The target is acylphosphatase from Megamonas.

Target sequence: MTDVKRYKAILTGRVQGVGLRFFTMENASKLGLTGWVKNMADGTVHLEVQGEDSVITEFVNIIKKGNFIINVETFDAEEIPVIEEEKAFIIRN

Starting binder sequence: MSEKEQQKVIERIGKLMEKNKGKPGENADDQRGIYIFFQRLKKKYYKTKDPKKREKIIKKILELKEIYDKLNQ

In silico complex, binder last:
Amino acid sequence: MTDVKRYKAILTGRVQGVGLRFFTMENASKLGLTGWVKNMADGTVHLEVQGEDSVITEFVNIIKKGNFIINVETFDAEEIPVIEEEKAFIIRN
Amino acid sequence: MSEKEQQKVIERIGKLMEKNKGKPGENADDQRGIYIFFQRLKKKYYKTKDPKKREKIIKKILELKEIYDKLNQ
Repeated sequence: MTDVKRYKAILTGRVQGVGLRFFTMENASKLGLTGWVKNMADGTVHLEVQGEDSVITEFVNIIKKGNFIINVETFDAEEIPVIEEEKAFIIRN
Repeated sequence: MSEKEQQKVIERIGKLMEKNKGKPGENADDQRGIYIFFQRLKKKYYKTKDPKKREKIIKKILELKEIYDKLNQ
């Protein structure tokens, strides 16, 4: 399977100060996805995620579901070009 | 879990989170937010006398502690 895709996304809701960045990194790493997640000054969370498209779909569903303190109200995603040699999913500050 | 044990758990977790309050770190903002959520759950716990509601709140506090611990790794 070689359908590697990359997406950028903007998340709104109760997404900062609730452990979402760590939740996102933990799940991406378990699924073998690469990319990054960052809190933005406007209160949103931005992320980029790369990997097999079917696995990204699973990842997105996990993030949208959240947990009892994370509440994702909107999840706006757009496909972007794949990058080479990315090896990890990281939290950007 | 008895009422006395529940209250000891709340006190122990609260002391841990308060001890780490204000420490710098990559996850400090998330830790502060989780501590605020813990304080809300603690307030709800002491506001109700219903043992079933208290048990549900304790389960949430324990889940919150688990999330908090992962941020300290």

Every structure and binding effect described here comes from computation, not measurement.

Q: The first round makes the binder mutations D30->Y and K60->F. D30 hydrogen-bonds to the backbone of target G17, V18 and G19 and forms a salt bridge with target R21, while K60 grazes target F68. How do two aromatic replacements fare?

A: They rank far worse, with no reliable binding pose, so the starting design remains the parent sequence, the one on which new mutations are made. Tyrosine probably cannot replace a small, charged group nestled against a loop, though K60->F may contribute.

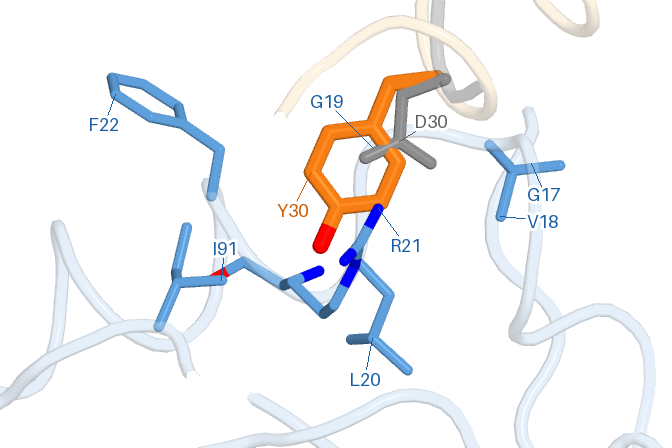
D30->Y is overlaid on the parent pose near target G17 to F22 and I91, with the old side chain gray, the new one orange and target residues blue. Dashes in these pictures mark polar contacts in a single prediction; the text follows the consensus of the predictions, so the two can differ.

Q: What about D30->P with K70->F? Binder D30 holds the target loop, and binder K70 lies against target F22 while pairing with target E26.

A: The pair is predicted to be very harmful, and no convincing complex forms. Both salt bridges become impossible, and proline may also disturb the binder's second helix.

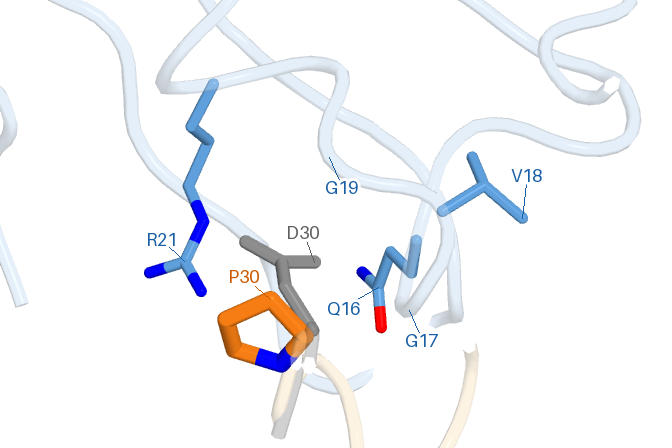
D30->P is overlaid on the parent pose beside target Q16 to G19 and R21.

Q: Binder E26 skims target R21, I91 and N93, while binder I34 and I67 both rest on target I69. What follows from E26->D, I34->M and I67->Q?

A: The variant badly underperforms in silico, and its placement is uncertain. Changing both isoleucines, one to a polar residue, plausibly undoes the hydrophobic seat for target I69.

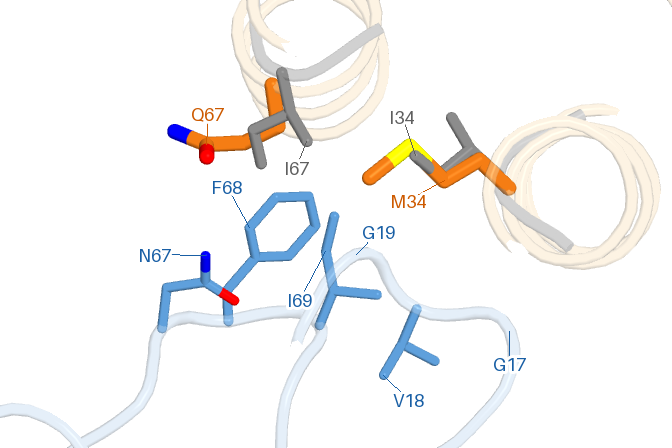
I34->M and I67->Q appear with target G17 to G19 and N67 to I69.

Q: Binder K60 sits at the edge of target F68, and binder K70 meets target F22 and E26. What do K60->R and K70->R do?

A: They are predicted to be harmless, but bring no gain and are not kept. Binder R60 and I67 now lean on target F68, while R70 loses the salt bridge and most of its packing. These shifts may cancel out.

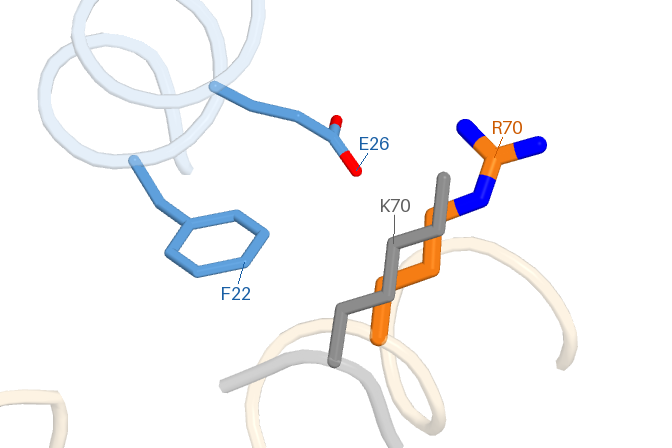
K70->R is shown with target F22 and E26.

Q: This round combines D30->I, I67->A and K70->Q. The old residues contact the target's G17 loop and R21, its I69, and its F22 and E26, respectively. How does it rank?

A: It ranks far worse, without a dependable pose. Isoleucine cannot make aspartate's hydrogen bonds, alanine offers little packing surface and glutamine has no charge, so any of the three could be responsible.

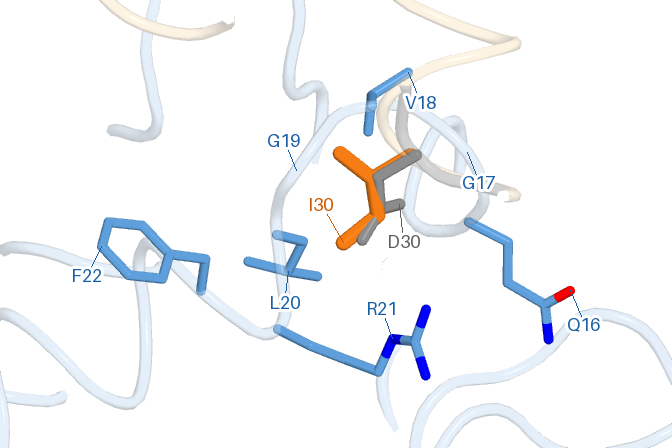
D30->I is overlaid on the parent pose among target Q16 to F22.

Q: Binder D29 only brushes target G17 and R21, which its neighbor D30 engages directly. What happens with D29->I and D30->T?

A: The result is a much poorer predicted binder with no settled position. Threonine is small and polar, but it probably lacks the reach and charge that let aspartate engage both backbone and arginine.

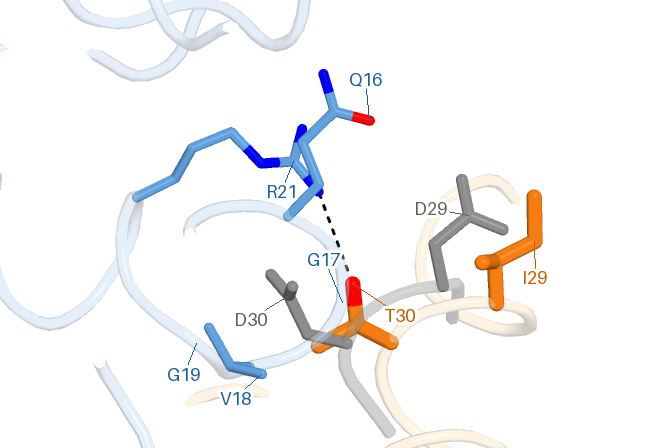
D30->T and D29->I are drawn with target Q16 to G19 and R21.

Q: Binder F37 lies against target F68 and I69, and binder K44 has no lasting target contact. How do F37->Y and K44->E compare with the parent sequence?

A: They are computed to be unfavorable. Y37 keeps both partners and binder K60 and I67 gain contact with target F68, but binder D30 stops packing against target G17. A hydroxyl may suit this greasy patch poorly, although the charge reversal could also matter.

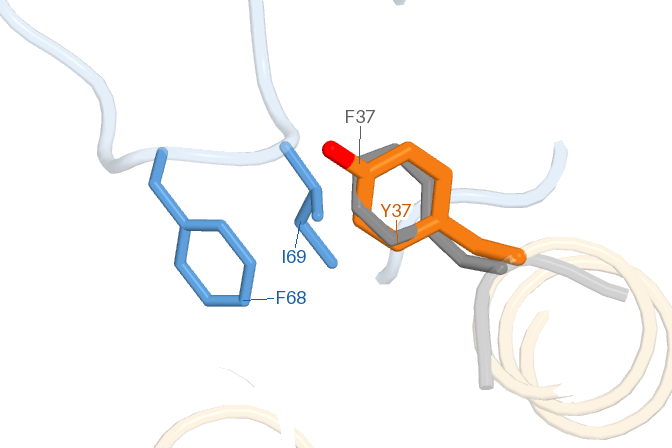
F37->Y is shown beside target F68 and I69.

Q: What of E26->P and E63->F? Binder E26 lightly touches target R21, I91 and N93, and binder E63 rests on target F68.

A: The ranking hardly moves, and the parent sequence stays. F63 covers target N67 and F68, and binder K60 also reaches that ring, but binder F37 lets go of it. Packing seems to be redistributed more than improved.

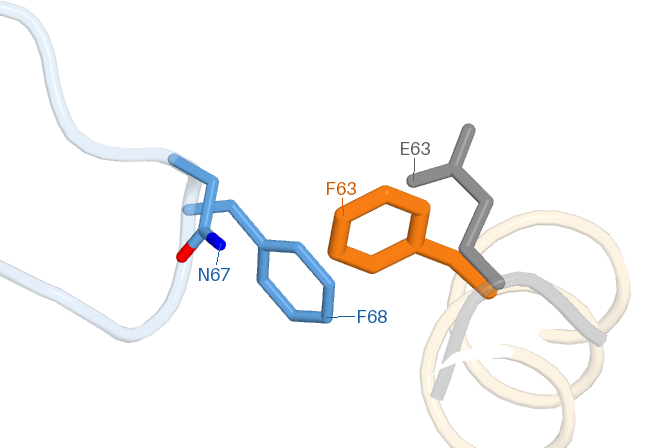
E63->F appears with target N67 and F68.

Q: Binder F37 contacts target F68 and I69, and binder L71 contacts target F22. What is the effect of F37->H with L71->F?

A: This variant ranks worse. F71 stays on target F22, but H37 keeps only target I69, and binder D30 loses its packing on target G17. Histidine may be too polar for this spot.

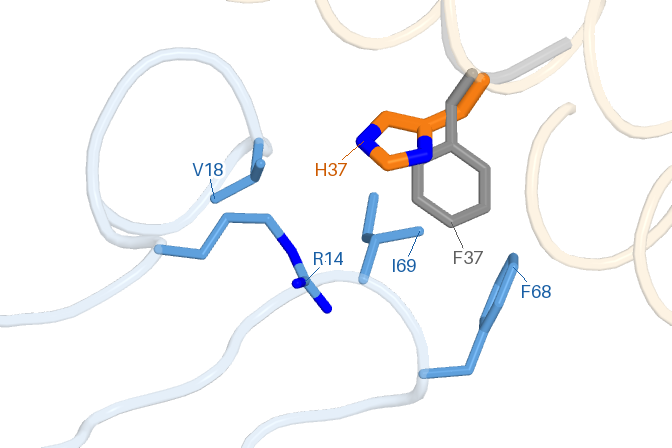
F37->H is drawn with target R14, V18, F68 and I69.

Q: Binder I34 and I67 share target I69. What if they are mutated as I34->W and I67->E?

A: The change is computed to be highly unfavorable, leaving no trustworthy pose. A bulky ring may crowd the site, and burying a carboxylate beside a hydrophobic residue is usually costly.

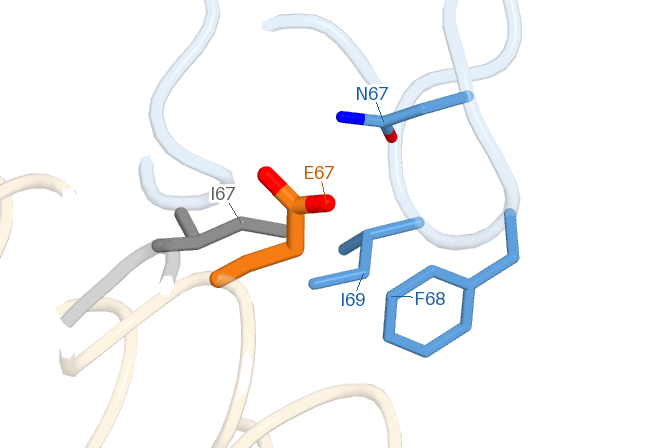
I67->E is shown with target N67, F68 and I69.

Q: Binder N27, in a loop, just reaches target I91, while binder I67 sits on target I69. How do N27->F and I67->L fare?

A: They outperform in silico, and the variant becomes the parent sequence. F27 settles on target F22 and I91, and L67 keeps target I69. Binder E26 gains a backbone hydrogen bond to target R21, binder F37 trades target F68 for R14, and binder K60 picks up target F68, while binder D30 loses its hydrogen bond to target G17. The new ring covering hydrophobic surface is a likely cause, but neither mutation is tested alone.

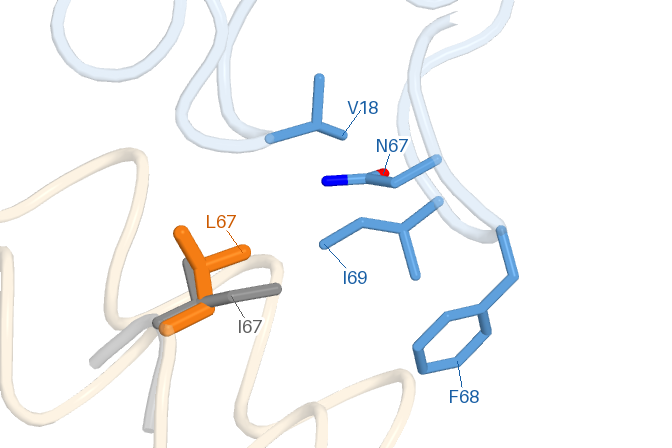
I67->L appears with target V18, N67, F68 and I69.

Q: Binder R32 makes no consistent target contact, and binder E63 lies by target F68. What do R32->K and E63->F bring?

A: They are predicted to be helpful, and both are carried forward. F63 spans target N67 and F68, while binder L67 leaves target I69. Aromatic packing may help, but E63->F gave no net gain alongside E26->P, so the accompanying mutation or the new background probably matters.

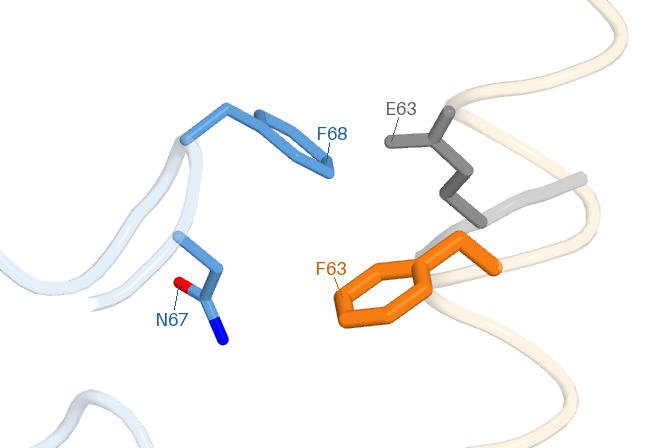
E63->F is drawn beside target N67 and F68.

Q: How about I13->T, E26->I and D69->S? Of these binder residues, only E26 steadily meets the target, through a backbone hydrogen bond to its R21.

A: The trio ranks better and joins the parent sequence. I26 keeps the same bond, and T13 and S69 stay out of the interface, so the contacts do not explain the gain.

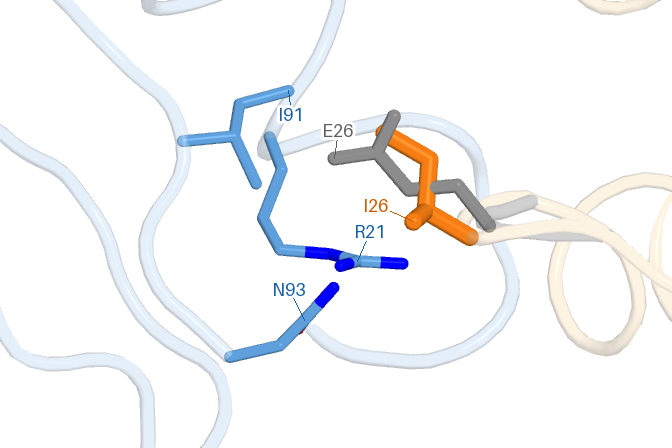
Binder E26->I is shown with target R21, I91 and N93.

Q: Binder F37 now rests on target R14 and I69, and binder L41 on target F68. What comes of F37->W and L41->I?

A: They are computed to be neutral and are not adopted. Both new residues keep the old partners, which suggests that these positions accept some variety in hydrophobic shape.

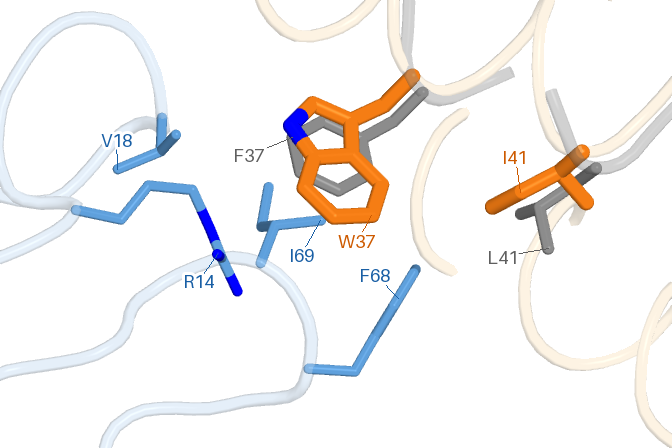
F37->W and L41->I appear with target R14, V18, F68 and I69.

Q: Binder L64 touches target F68 and I69, and binder K70 engages target F22 and E26. Where do L64->Y and K70->V leave the design?

A: It becomes a far poorer predicted binder. Y64 retains only target I69, and V70 only target F22. Binder L41 also loses target F68, and binder L67 loses a contact it has developed with target F22. Tyrosine may be too large here and disturb its neighbors, with the missing salt bridge possibly adding to the cost.

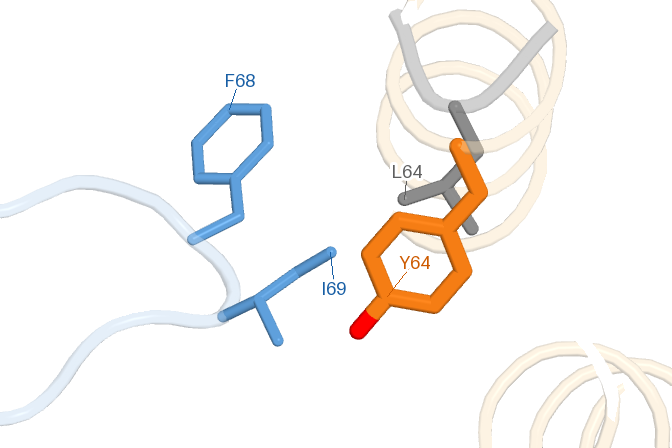
L64->Y is shown with target F68 and I69.

Q: Binder D30 still holds the target loop and R21, while binder K60 meets target F68 and binder L64 meets target F68 and I69. What about D30->T, K60->I and L64->V?

A: They rank far worse, and the binder cannot be placed with confidence. Losing the aspartate is the likeliest reason, though the shorter valine might also leave a gap.

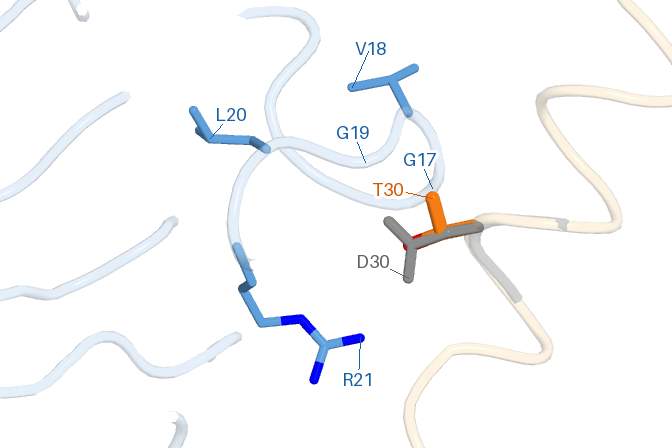
D30->T is overlaid on the parent pose near target G17 to R21.

Q: How does the current parent sequence respond to D30->P and K32->R? Binder D30 bonds to target V18, G19 and R21, and binder K32 has no regular target partner.

A: It underperforms severely in silico, with no credible pose. Since K32->R merely restores the starting residue, the proline is the main suspect, and the added packing apparently cannot make up for it.

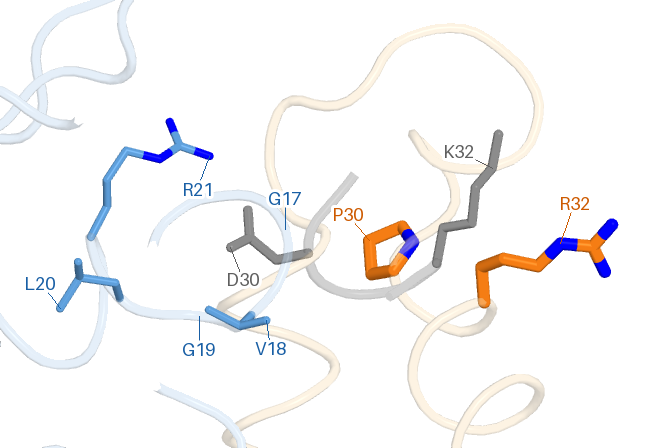
D30->P and K32->R are overlaid on the parent pose by target G17 to R21.

Q: This round makes F37->Y, K60->L and K70->L. The old residues contact target R14 and I69, target F68, and target F22 and E26, respectively. What is the result?

A: The set is predicted to be harmful. The leucines keep the lysines' packing partners, but the salt bridge goes and Y37 loses target R14. Binder L41 and L67 also slip off target F68 and F22. Both variants with Y37 fall behind, hinting that its hydroxyl is unwelcome.

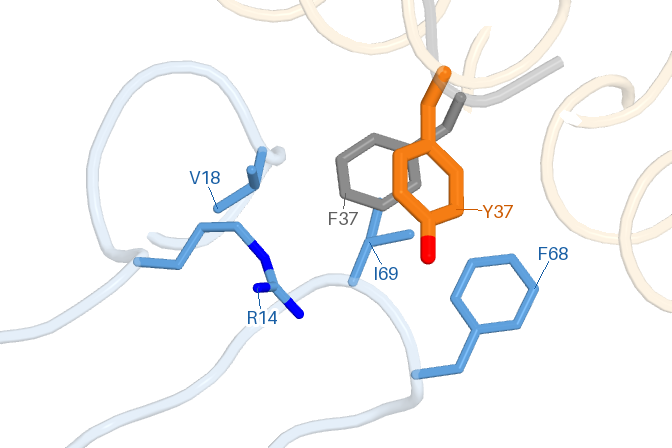
F37->Y is drawn with target R14, V18, F68 and I69.

Q: Binder D29 and G33 both graze target G17, and binder F63 covers target N67 and F68. How do D29->S, G33->K and F63->H fare?

A: They are computed to be strongly unfavorable. S29 makes no steady contact, K33 presses on target G17, and H63 keeps only target F68. Binder L41 and L67 again lose their partners. A long side chain in place of glycine may wedge the surfaces apart, and histidine offers less hydrophobic area.

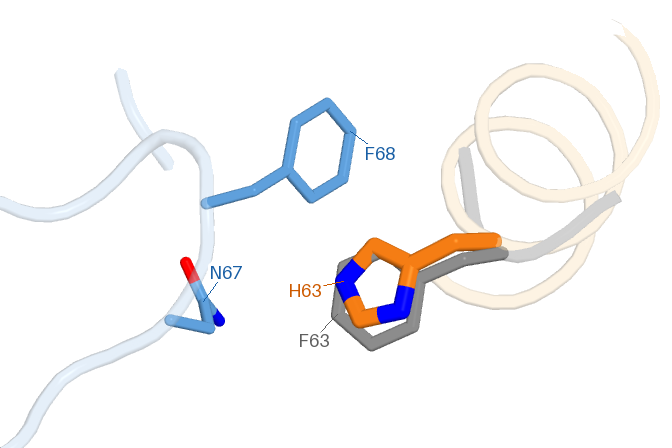
F63->H appears beside target N67 and F68.

The best design carries I13->T, E26->I, N27->F, R32->K, E63->F, I67->L and D69->S. It ranks far better than the start, and its interface is predicted with confidence.

Final binder sequence: MSEKEQQKVIERTGKLMEKNKGKPGIFADDQKGIYIFFQRLKKKYYKTKDPKKREKIIKKILFLKELYSKLNQ

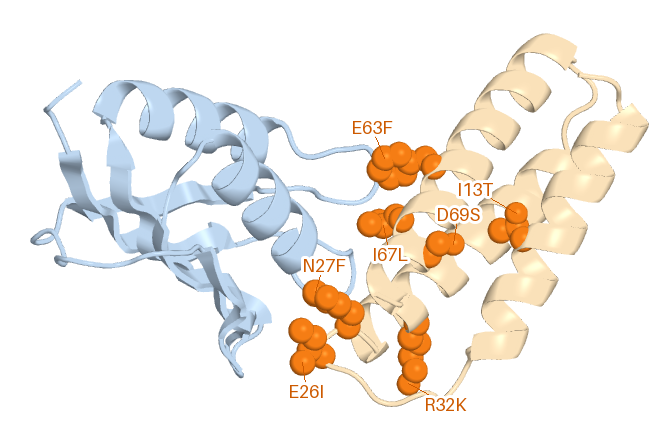
The whole final complex shows the target in pale blue and the binder in pale orange, with side chains that differ from the start as orange spheres.

The predictions favor an aspartate at binder position 30, where it hydrogen-bonds to the backbone of target V18 and G19 and pairs with target R21. Every variant replacing it loses a reliable pose, although each also carries other mutations.

Around that anchor, they favor hydrophobic cover for two target patches. The target's N67 to I69 loop is met by aromatic rings at binder positions 37 and 63, aliphatic side chains at 41 and 64, and the long chain of K60. Target F22 is surrounded by binder F27, L67, K70 and L71, with F27 also reaching target I91 and K70 pairing with target E26. Binder position 26 adds a backbone hydrogen bond to target R21.

Judging from combined mutations, the predictions argue against tyrosine or histidine at binder position 37, tyrosine at 64, polar or very small residues at 67, and uncharged residues at 70. They also favor leaving binder G33 and I34 as they are.